Designing an antibody against an Acidobacteriaceae acetyltransferase domain

A helical tyrosine, with a phenylalanine and a histidine close by, marks the site we are studying on an N-acetyltransferase domain-containing protein from Acidobacteriaceae. Our binder is an antibody Fv. Every structure and binding effect here is computed, not measured, and may be mistaken.

The target: MMNNDPSQKLMGRFKIEREGQISYLAYEIDGHKSISLLHTKVAPALRSRGIATELAQMAFEYAKENHLKVEIICPFVYHFLNKHPEYKPLVRTSSAYNPAASTNSR

The starting antibody: VH: QVQLQESGPGLVKPSQTLSLSCTVSGGSISSDGVDWSWIRQYPGKGLEWIGYIFNSELINYNPSLKSRITISQHTSENQFSLKLNSVTVADTAVYYCARQTYSDDFPPGFTIWGQGTMVTVSS VL: QSVLTQPPSASGSPGQSVTISCTGTSSDIEDFIGVSWYQHHPGKAPKLIISEDTIRQSGVPDRFSGSKSGNTASLTVSGLQAEDEAEYYCSSGLRGNVQVFGGGTKLTVL

Modelled complex:
């Protein structure tokens, strides 16, 4: 059922299934056209295969296709963004990001 | 083999600011994909996460303490710091610094801890 | 008010098994899926022993095992030994990547 109420949040997971194991990146869509990327979990048996990177890429491509601004909560997704600066224009500068508390205070 | 060491005063008066540093050795404070965290343990009680700084840029704080905390990275000293404003006796605890890695190669969890430093808030 | 609830104490005799529970109590538990366990001897730094519900860390004896069913994670210590006497904490992340610890369980070896 599609949620058309802008005050309600749609929650879900981007998933990759391989060798019978599920890895995912949890998300939340605000009806105000933003997606928050919350948490990444790679199936333990599938570590070191780049699956977290694939999940992050799926999330940014989904946001691009659906005209969503991205709010990054998951530290791995932030790590991914630093290596894939082409997605930076999609990222929403929000209260969750605090550049004044960074290493250089500027 | 990265090692962490807390430093700072062992005694702080109420209403003052608690300032602690964590020195990183055997690795770089600027390592990619890691958070540098502060965690404390009340006397005779459990652990409480205070907050982290990730990749020198992303900061997150325990909501219950957020208004009083500043966590900063000091790259030239290979250190990160905690400032906790307006302390009370309830802030008396052992303070730990710790590291957590976010990658496909490592399971989440605080795998590297400092030895801890006791901070007493008392008149 | 921890969103992770542990019993405050547990005990067993040498050679026995003890299970410590960790139950999520927050409505935001969707983000609470990867549970870590820490062993903490007084005067030392905490030590990560289990990550991601079941993954034993390097150097941790196989008599330590983790499991999860629903919103409850469990740490089982079999073949209890005197050095297992310690405090045990579960931990996980919540929405907004807020890290939380359970209240801790003091394990006594009788």
């Amino acid at each position: 059922m599609m949620n058309n109420d802008p005050s309600q949040k749609l929650m879900g997971r981007f998933k990759i299934e391989r060798e019978g194991q599920i890895s995912y990146l949890a998300y939340e869509i605000d009806g105000h056209k933003s997606i928050s990327l919350l948490h990444t979990k790679v199936a333990p048996a599938l570590r070191s295969r780049g699956i977290a990177t694939e999940l992050a890429q799926m999330a940014f491509e989904y946001a691009k296709e659906n005209h969503l601004k991205v709010e990054i909560i998951c530290p791995f997704v932030y790590h991914f963004l630093n290596k894939h600066p082409e997605y930076k224009p999609l990222v929403r500068t929000s209260s969750a990001y605090n550049p004044a508390a960074s290493t250089n205070s500027r | 083999q990265v090692q962490l060491q807390e430093s700072g005063p062992g005694l702080v008066k109420p209403s003052q600011t608690l300032s602690l540093s964590c020195t990183v050795s055997g690795g770089s404070i600027s390592s990619d994909g890691v958070d540098w965290s502060w965690i404390r343990q009340y006397p005779g009680k459990g652990l409480e996460w205070i907050g982290y700084i990730f990749n020198s840029e992303l900061i997150n704080y325990n909501p219950s303490l957020k208004s009083r905390i500043t966590i900063s990275q000091h790259t030239s000293e290979n250190q990160f710091s905690l400032k906790l404003n307006s302390v009370t006796v309830a802030d008396t605890a052992v303070y730990y610094c710790a590291r957590q890695t976010y990658s496909d190669d490592f399971p989440p969890g605080f795998t590297i801890w400092g030895q801890g430093t006791m901070v007493t808030v008392s008149s | 008010q921890s969103v992770l609830t542990q019993p405050p104490s547990a005990s067993g005799s040498p050679g026995q098994s003890v299970t410590i529970s960790c139950t999520g109590t927050s409505s935001d538990i969707e983000d609470f899926i990867g549970v870590s366990w820490y062993q903490h001897h007084p005067g030392k730094a905490p030590k990560l022993i289990i990550s991601e519900d079941t993954i034993r860390q390097s150097g941790v004896p196989d008599r330590f095992s983790g499991s999860k069913s629903g919103n409850t994670a469990s740490l089982t210590v079999s073949g209890l030994q005197a050095e297992d006497e310690a405090e045990y904490y579960c931990s996980s992340g919540l929405r907004g990547n807020v890290q939380v610890f359970g209240g801790g369980t003091k394990l006594t070896v009788l």

Binder residues carry H: or L: for the heavy or light chain, numbered sequentially along each, and target residues have no prefix. Each mutant is compared with the template, the best design so far.

At the outset, CDR-H2 lies against Pro75, Tyr78 and His79 on a target helix. In CDR-H3, H:Asp104 hydrogen-bonds to the backbone around Ser48 and Ala52. The light chain rests L:Ile33 against His39 and pairs L:Glu52 with Arg47.

Problem. Does L:N97E bring about stronger predicted binding than the template's?

Solution. No; predicted binding roughly matches. In CDR-L3, L:Asn97 only grazes Ile73 and Pro75, while the longer glutamate rests against Ile73. That extra contact apparently offers little, and the template stays.

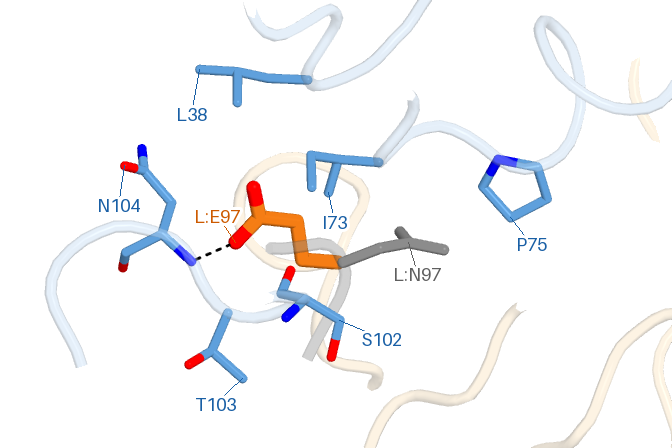
L:N97E near Leu38, Ile73 and Pro75, with the old side chain gray, the new one orange and target residues blue. In every panel, a dashed line is a polar contact in that particular model; only those that persist from model to model count as bonds in the text.

Problem. I'd welcome your opinion: do H:E57D and H:P107Y push predicted affinity up or down?

Solution. Down, in the model. H:Glu57 of CDR-H2 leans on Tyr78 and hydrogen-bonds to it, while H:Pro107 of CDR-H3 has no steady partner. Aspartate may be too short, or the loop may miss its rigid proline, but the mutant cannot be placed reliably enough to tell. We keep neither edit.

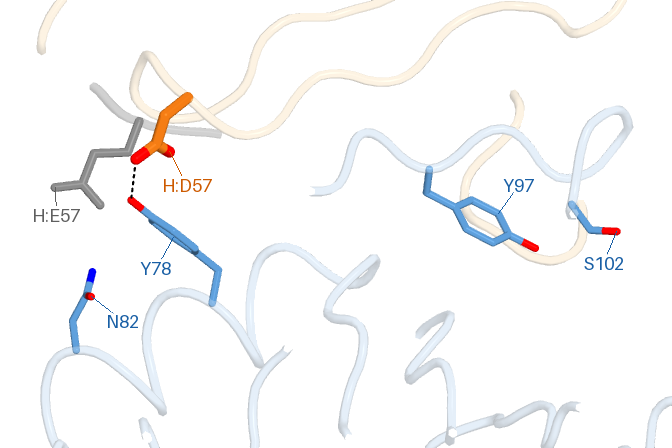
H:E57D with Tyr78 and Asn82.

Problem. Suppose the template acquires H:N55E and L:G96Y. Which way would modelled binding move?

Solution. Upward, most likely, and by a lot. In CDR-H2, H:Asn55 lies against Tyr78; glutamate reaches His79 and hydrogen-bonds to it, while H:Asp32 loses its own bond there. In CDR-L3, a glycine that merely brushes Ile73 becomes a tyrosine that meets Glu28, Leu38 and the target's Tyr97, and hydrogen-bonds to Glu28. A ring with a polar tip plausibly suits this mixed surface, though we cannot divide the credit. Both edits enter the template.

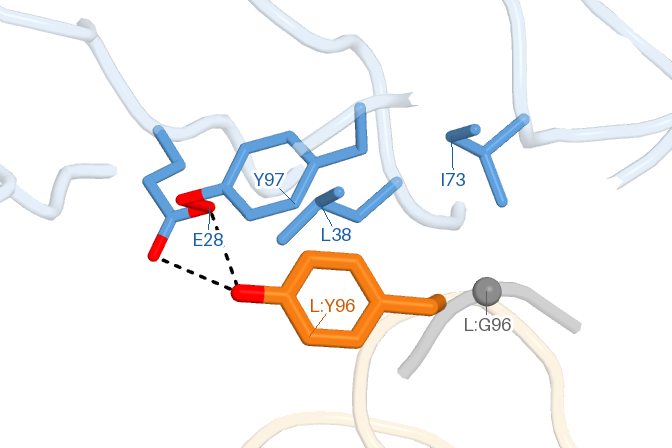
L:G96Y with Glu28, Leu38, Ile73 and the target's Tyr97.

Problem. Should H:E57R, H:Y102P, H:D104N and L:Y96R go into the affinity-maturation round?

Solution. No; together they are predicted to undermine binding severely. They replace the glutamate bonded to Tyr78, the ring against Pro75, the aspartate bonded to the Ser48 backbone and the tyrosine bonded to Glu28. With so much disturbed and no dependable model of the complex, we cannot name a culprit.

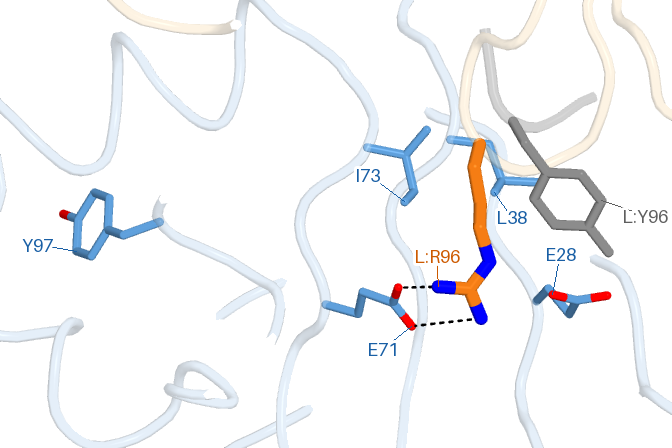
L:Y96R with Glu28, Leu38 and Ile73.

Problem. Does H:F106S give stronger predicted binding than the template?

Solution. Yes, stronger binding is predicted. H:Phe106 in CDR-H3 lies against Lys41, whereas the serine hydrogen-bonds to Arg47 through backbone. H:Asp104 also gains a bond to the Ala52 backbone, and L:Ile33 a backbone bond with Lys41. Shedding the bulky ring may let the loops settle against this polar stretch. The serine joins the template.

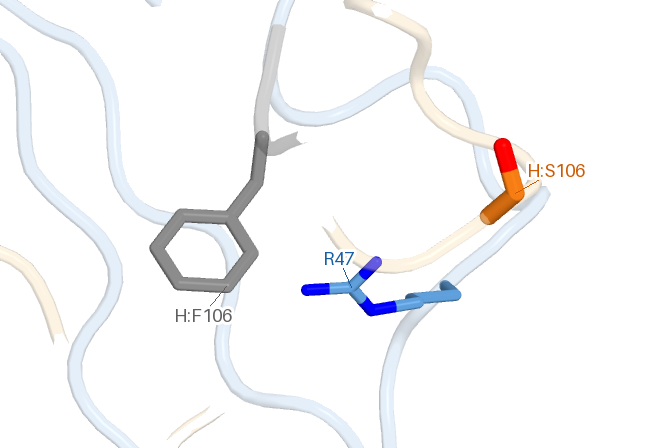
H:F106S beside Arg47, with the old binder laid onto the new pose.

Problem. What is your view: do H:I59T and L:R95I send computed affinity up or down?

Solution. Sharply down, the model says. Position H:59 in CDR-H2 only skims the target's Tyr97 either way. L:Arg95 in CDR-L3 lies across Met11 and Leu38, and isoleucine retains just Leu38. Elsewhere, H:Phe54 and H:Glu55 lose hold of His79, although H:Asp32 bonds to it again. That loosening may matter, but we cannot assign it to either edit. The template stands.

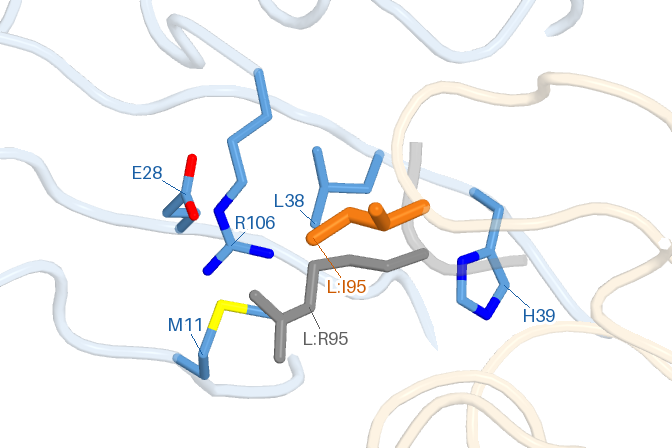
L:R95I with Met11, Leu38 and His39.

Problem. If the template takes on L:I33Y and L:Y96G, where does predicted binding go?

Solution. Most likely a long way downward. L:Ile33 in CDR-L1 sits against His39, where tyrosine might be too large. Glycine at L:96 removes the side chain that engages Glu28, Leu38 and Ile73. Either could hurt, and no trustworthy arrangement emerges to check. Both are dropped.

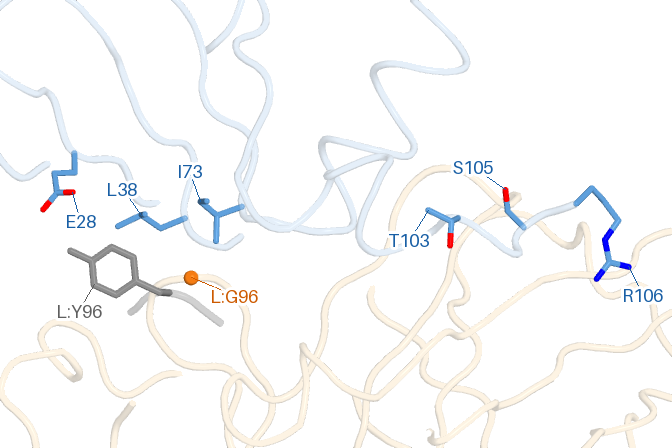
L:Y96G with Glu28, Leu38 and Ile73.

Problem. Do H:D32E, H:G33L, H:Y102H and L:R95I belong in the maturation round?

Solution. Yes; as a set they boost predicted binding. In CDR-H1, H:Glu32 preserves the aspartate's contact with His79 and salt bridge to Lys83. Next door, H:Gly33 hardly reaches His79, but leucine nestles against both Phe76 and His79. H:His102 still meets Pro75, and L:Ile95 this time keeps both Met11 and Leu38. Covering aromatic rings with leucine is a plausible source of the gain, though nothing isolates it. Notice that L:R95I has now appeared in both a loss and a gain, so its own effect is unknown. All four edits are carried forward.

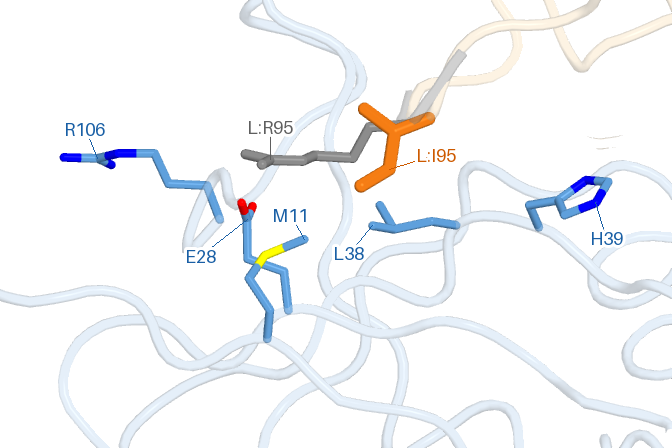
L:R95I with Met11, Glu28, Leu38 and His39.

Problem. Does H:T111D strengthen modelled binding beyond the template's?

Solution. No; modelled binding is about level. Neither residue at this CDR-H3 position makes lasting contact with the target, so the new charge presumably has no partner. H:Asp104 loses its bond to Ala52 without evident cost. The threonine stays.

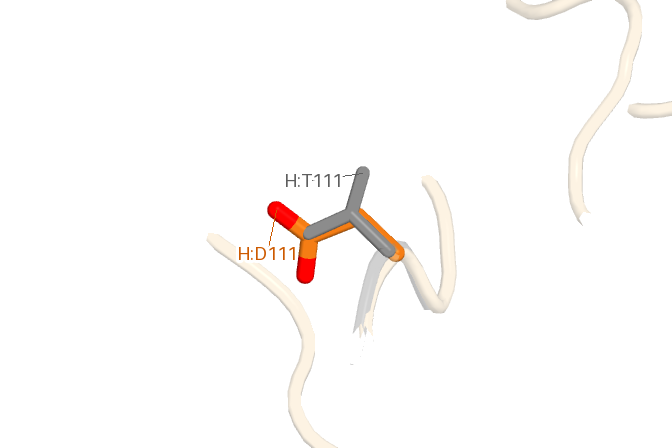
H:T111D, with no target residue close enough to draw.

Problem. Tell me what you expect of L:N97E on the present template: affinity up or down?

Solution. Neither direction, the prediction suggests. Where asparagine makes only glancing contact, glutamate hydrogen-bonds to His39 and lies against Ile73 and Pro75. L:Glu30 also gains a salt bridge to Arg13. Perhaps the cost of drawing a charge out of water cancels these gains. We leave the edit out.

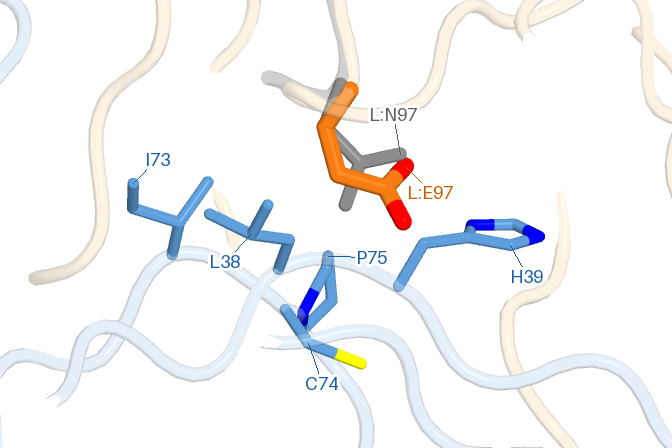
L:N97E with His39, Ile73 and Pro75.

Problem. Imagine the template with H:E55K and H:S106D. In which direction does computed binding move?

Solution. Downward, most likely. Lysine at H:55 keeps the glutamate's contact with Tyr78 but loses His79, hydrogen bond included. H:Phe54 also leaves His79, and H:Glu32 loses its salt bridge to Lys83. Position H:106 only brushes Arg47 with either residue. A positive charge may be unwelcome near His79 and Lys83, though the aspartate could share the blame. Neither is kept.

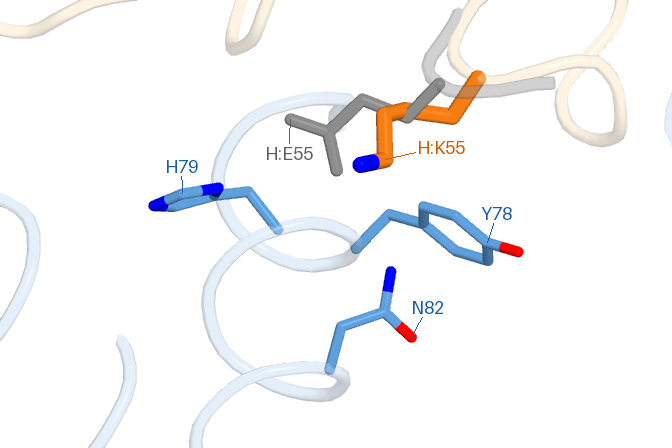
H:E55K with Tyr78, His79 and Asn82.

Problem. Should we take H:L58K, H:P108S, L:D31E and L:N97I into maturation?

Solution. No; they seem to damage predicted binding badly. H:Leu58 in CDR-H2 covers Pro75 and Tyr78, while lysine gives up Pro75 and bonds to the Ile72 backbone. H:Ser108 and L:Ile97 lose their predecessors' faint contacts, and L:Glu31 preserves the salt bridge to Arg13. The whole antibody shifts, and H:Asp104 loses its bond to Ala52. A charge on the nonpolar patch is one suspect among several.

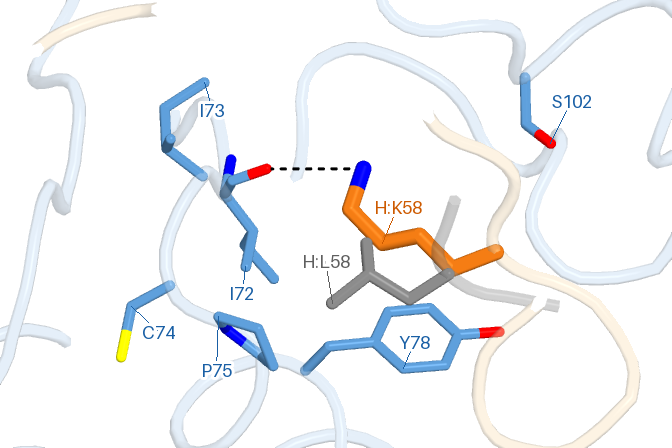
H:L58K with Ile72, Pro75 and Tyr78.

Problem. Does H:F54L yield tighter predicted binding than the template?

Solution. No, predicted binding weakens. H:Phe54 in CDR-H2 spans Pro75, Tyr78 and His79, but leucine reaches only Pro75, and neighbouring H:Glu55 lets go of His79. Since this edit comes alone, we can infer that being hydrophobic is not enough here: the broad, flat ring seems to matter. Phenylalanine remains.

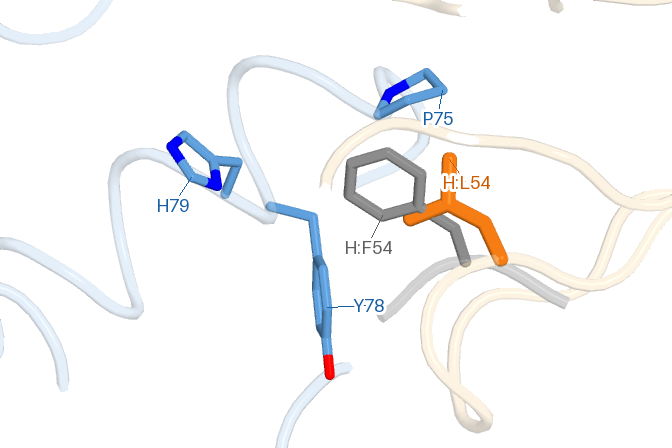
H:F54L with Pro75, Tyr78 and His79.

Problem. Your opinion, please: do L:I33L and L:N97E raise or lower modelled affinity?

Solution. Neither, it seems. Leucine meets His39 as isoleucine does, and L:Glu97 exchanges the asparagine's light touch for closer contact with His39, Ile73 and Pro75. The glutamate alone makes little predicted difference, so the leucine is probably a fair substitute. The template is unchanged.

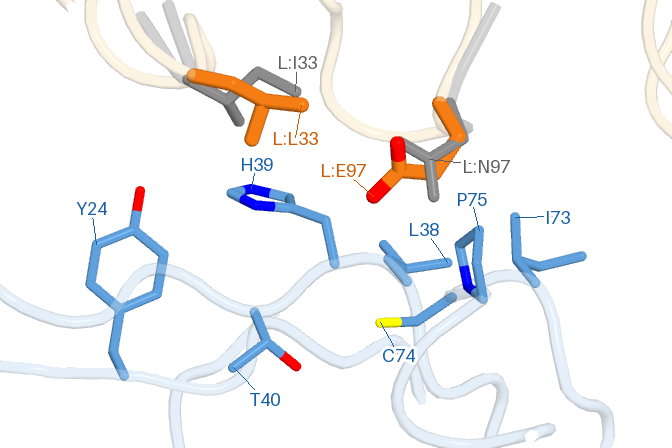
L:N97E and L:I33L with Leu38, His39, Ile73 and Pro75.

Problem. Were the template to acquire H:L33T, H:E55H, H:L58E and H:P108Q, how would predicted binding respond?

Solution. It would most likely fall steeply. The leucines covering Phe76, His79, Pro75 and Tyr78 turn polar, the glutamate bonded to His79 goes, and so does a proline at the fringe of Arg47. This probably strips much of the grip on the helix, but the mutant's placement is too uncertain to confirm it. We discard the set.

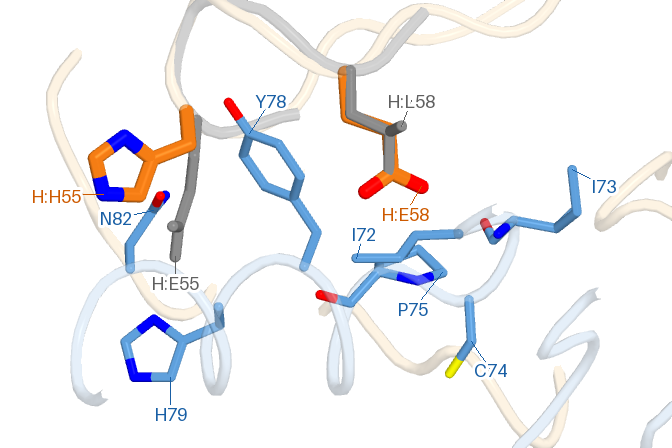
H:L58E and H:E55H with Pro75, Tyr78 and His79, the variant laid onto the earlier design's pose.

Problem. Should L:D31T go into the maturation round?

Solution. Optional; predicted binding seems unaffected. L:Asp31 in CDR-L1 forms a salt bridge with Arg13, which threonine scarcely reaches. The bridge may be worth little, or a new backbone bond between L:Ile33 and Lys41 may compensate. The template keeps aspartate.

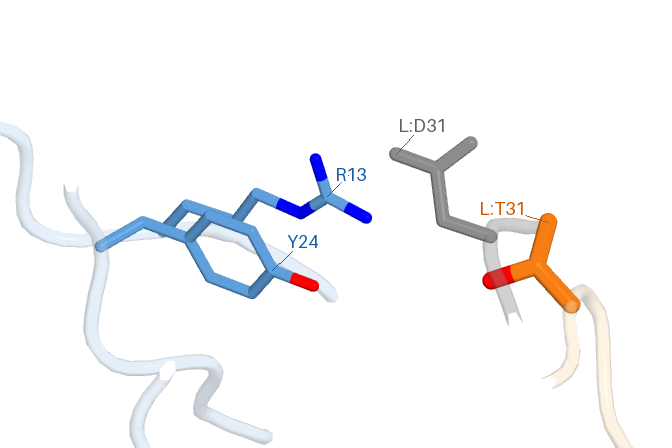
L:D31T with Arg13 and Tyr24.

The best design carries H:D32E, H:G33L, H:N55E, H:Y102H, H:F106S, L:R95I and L:G96Y. It is predicted to bind far better than the starting antibody, with a confidently modelled interface.

Its sequence: VH: QVQLQESGPGLVKPSQTLSLSCTVSGGSISSELVDWSWIRQYPGKGLEWIGYIFESELINYNPSLKSRITISQHTSENQFSLKLNSVTVADTAVYYCARQTHSDDSPPGFTIWGQGTMVTVSS VL: QSVLTQPPSASGSPGQSVTISCTGTSSDIEDFIGVSWYQHHPGKAPKLIISEDTIRQSGVPDRFSGSKSGNTASLTVSGLQAEDEAEYYCSSGLIYNVQVFGGGTKLTVL

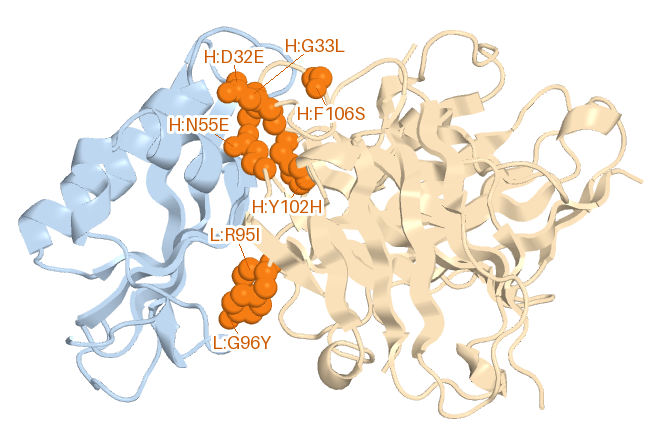
The whole final complex, target pale blue and binder pale orange, with side chains that differ from the start as orange spheres.

So what does this target want? The predictions favor a nonpolar cover over the helix from Pro75 to His79, most clearly an aromatic ring at H:54, with leucines at H:33 and H:58 and a ring at H:102. Around it they favor acids: H:32 toward Lys83, H:55 toward His79 and H:57 toward Tyr78. At the Arg47 loop, they favor small, polar serine at H:106, with H:Asp104 holding the target backbone and L:Glu52 paired with the arginine. On the strands, they favor tyrosine at L:96 for Glu28 and Leu38, and an aliphatic residue at L:33 for His39. Apart from H:54 and H:106, these preferences rest on grouped edits or persistent contacts.

The modelled results argue against trading the H:54 ring for leucine and, less directly, against positive charges in CDR-H2, polar replacements for the helix-facing leucines, or losing the L:96 tyrosine. The edits tried singly at H:111, L:31 and L:97 bring no predicted gain, even when they add contacts.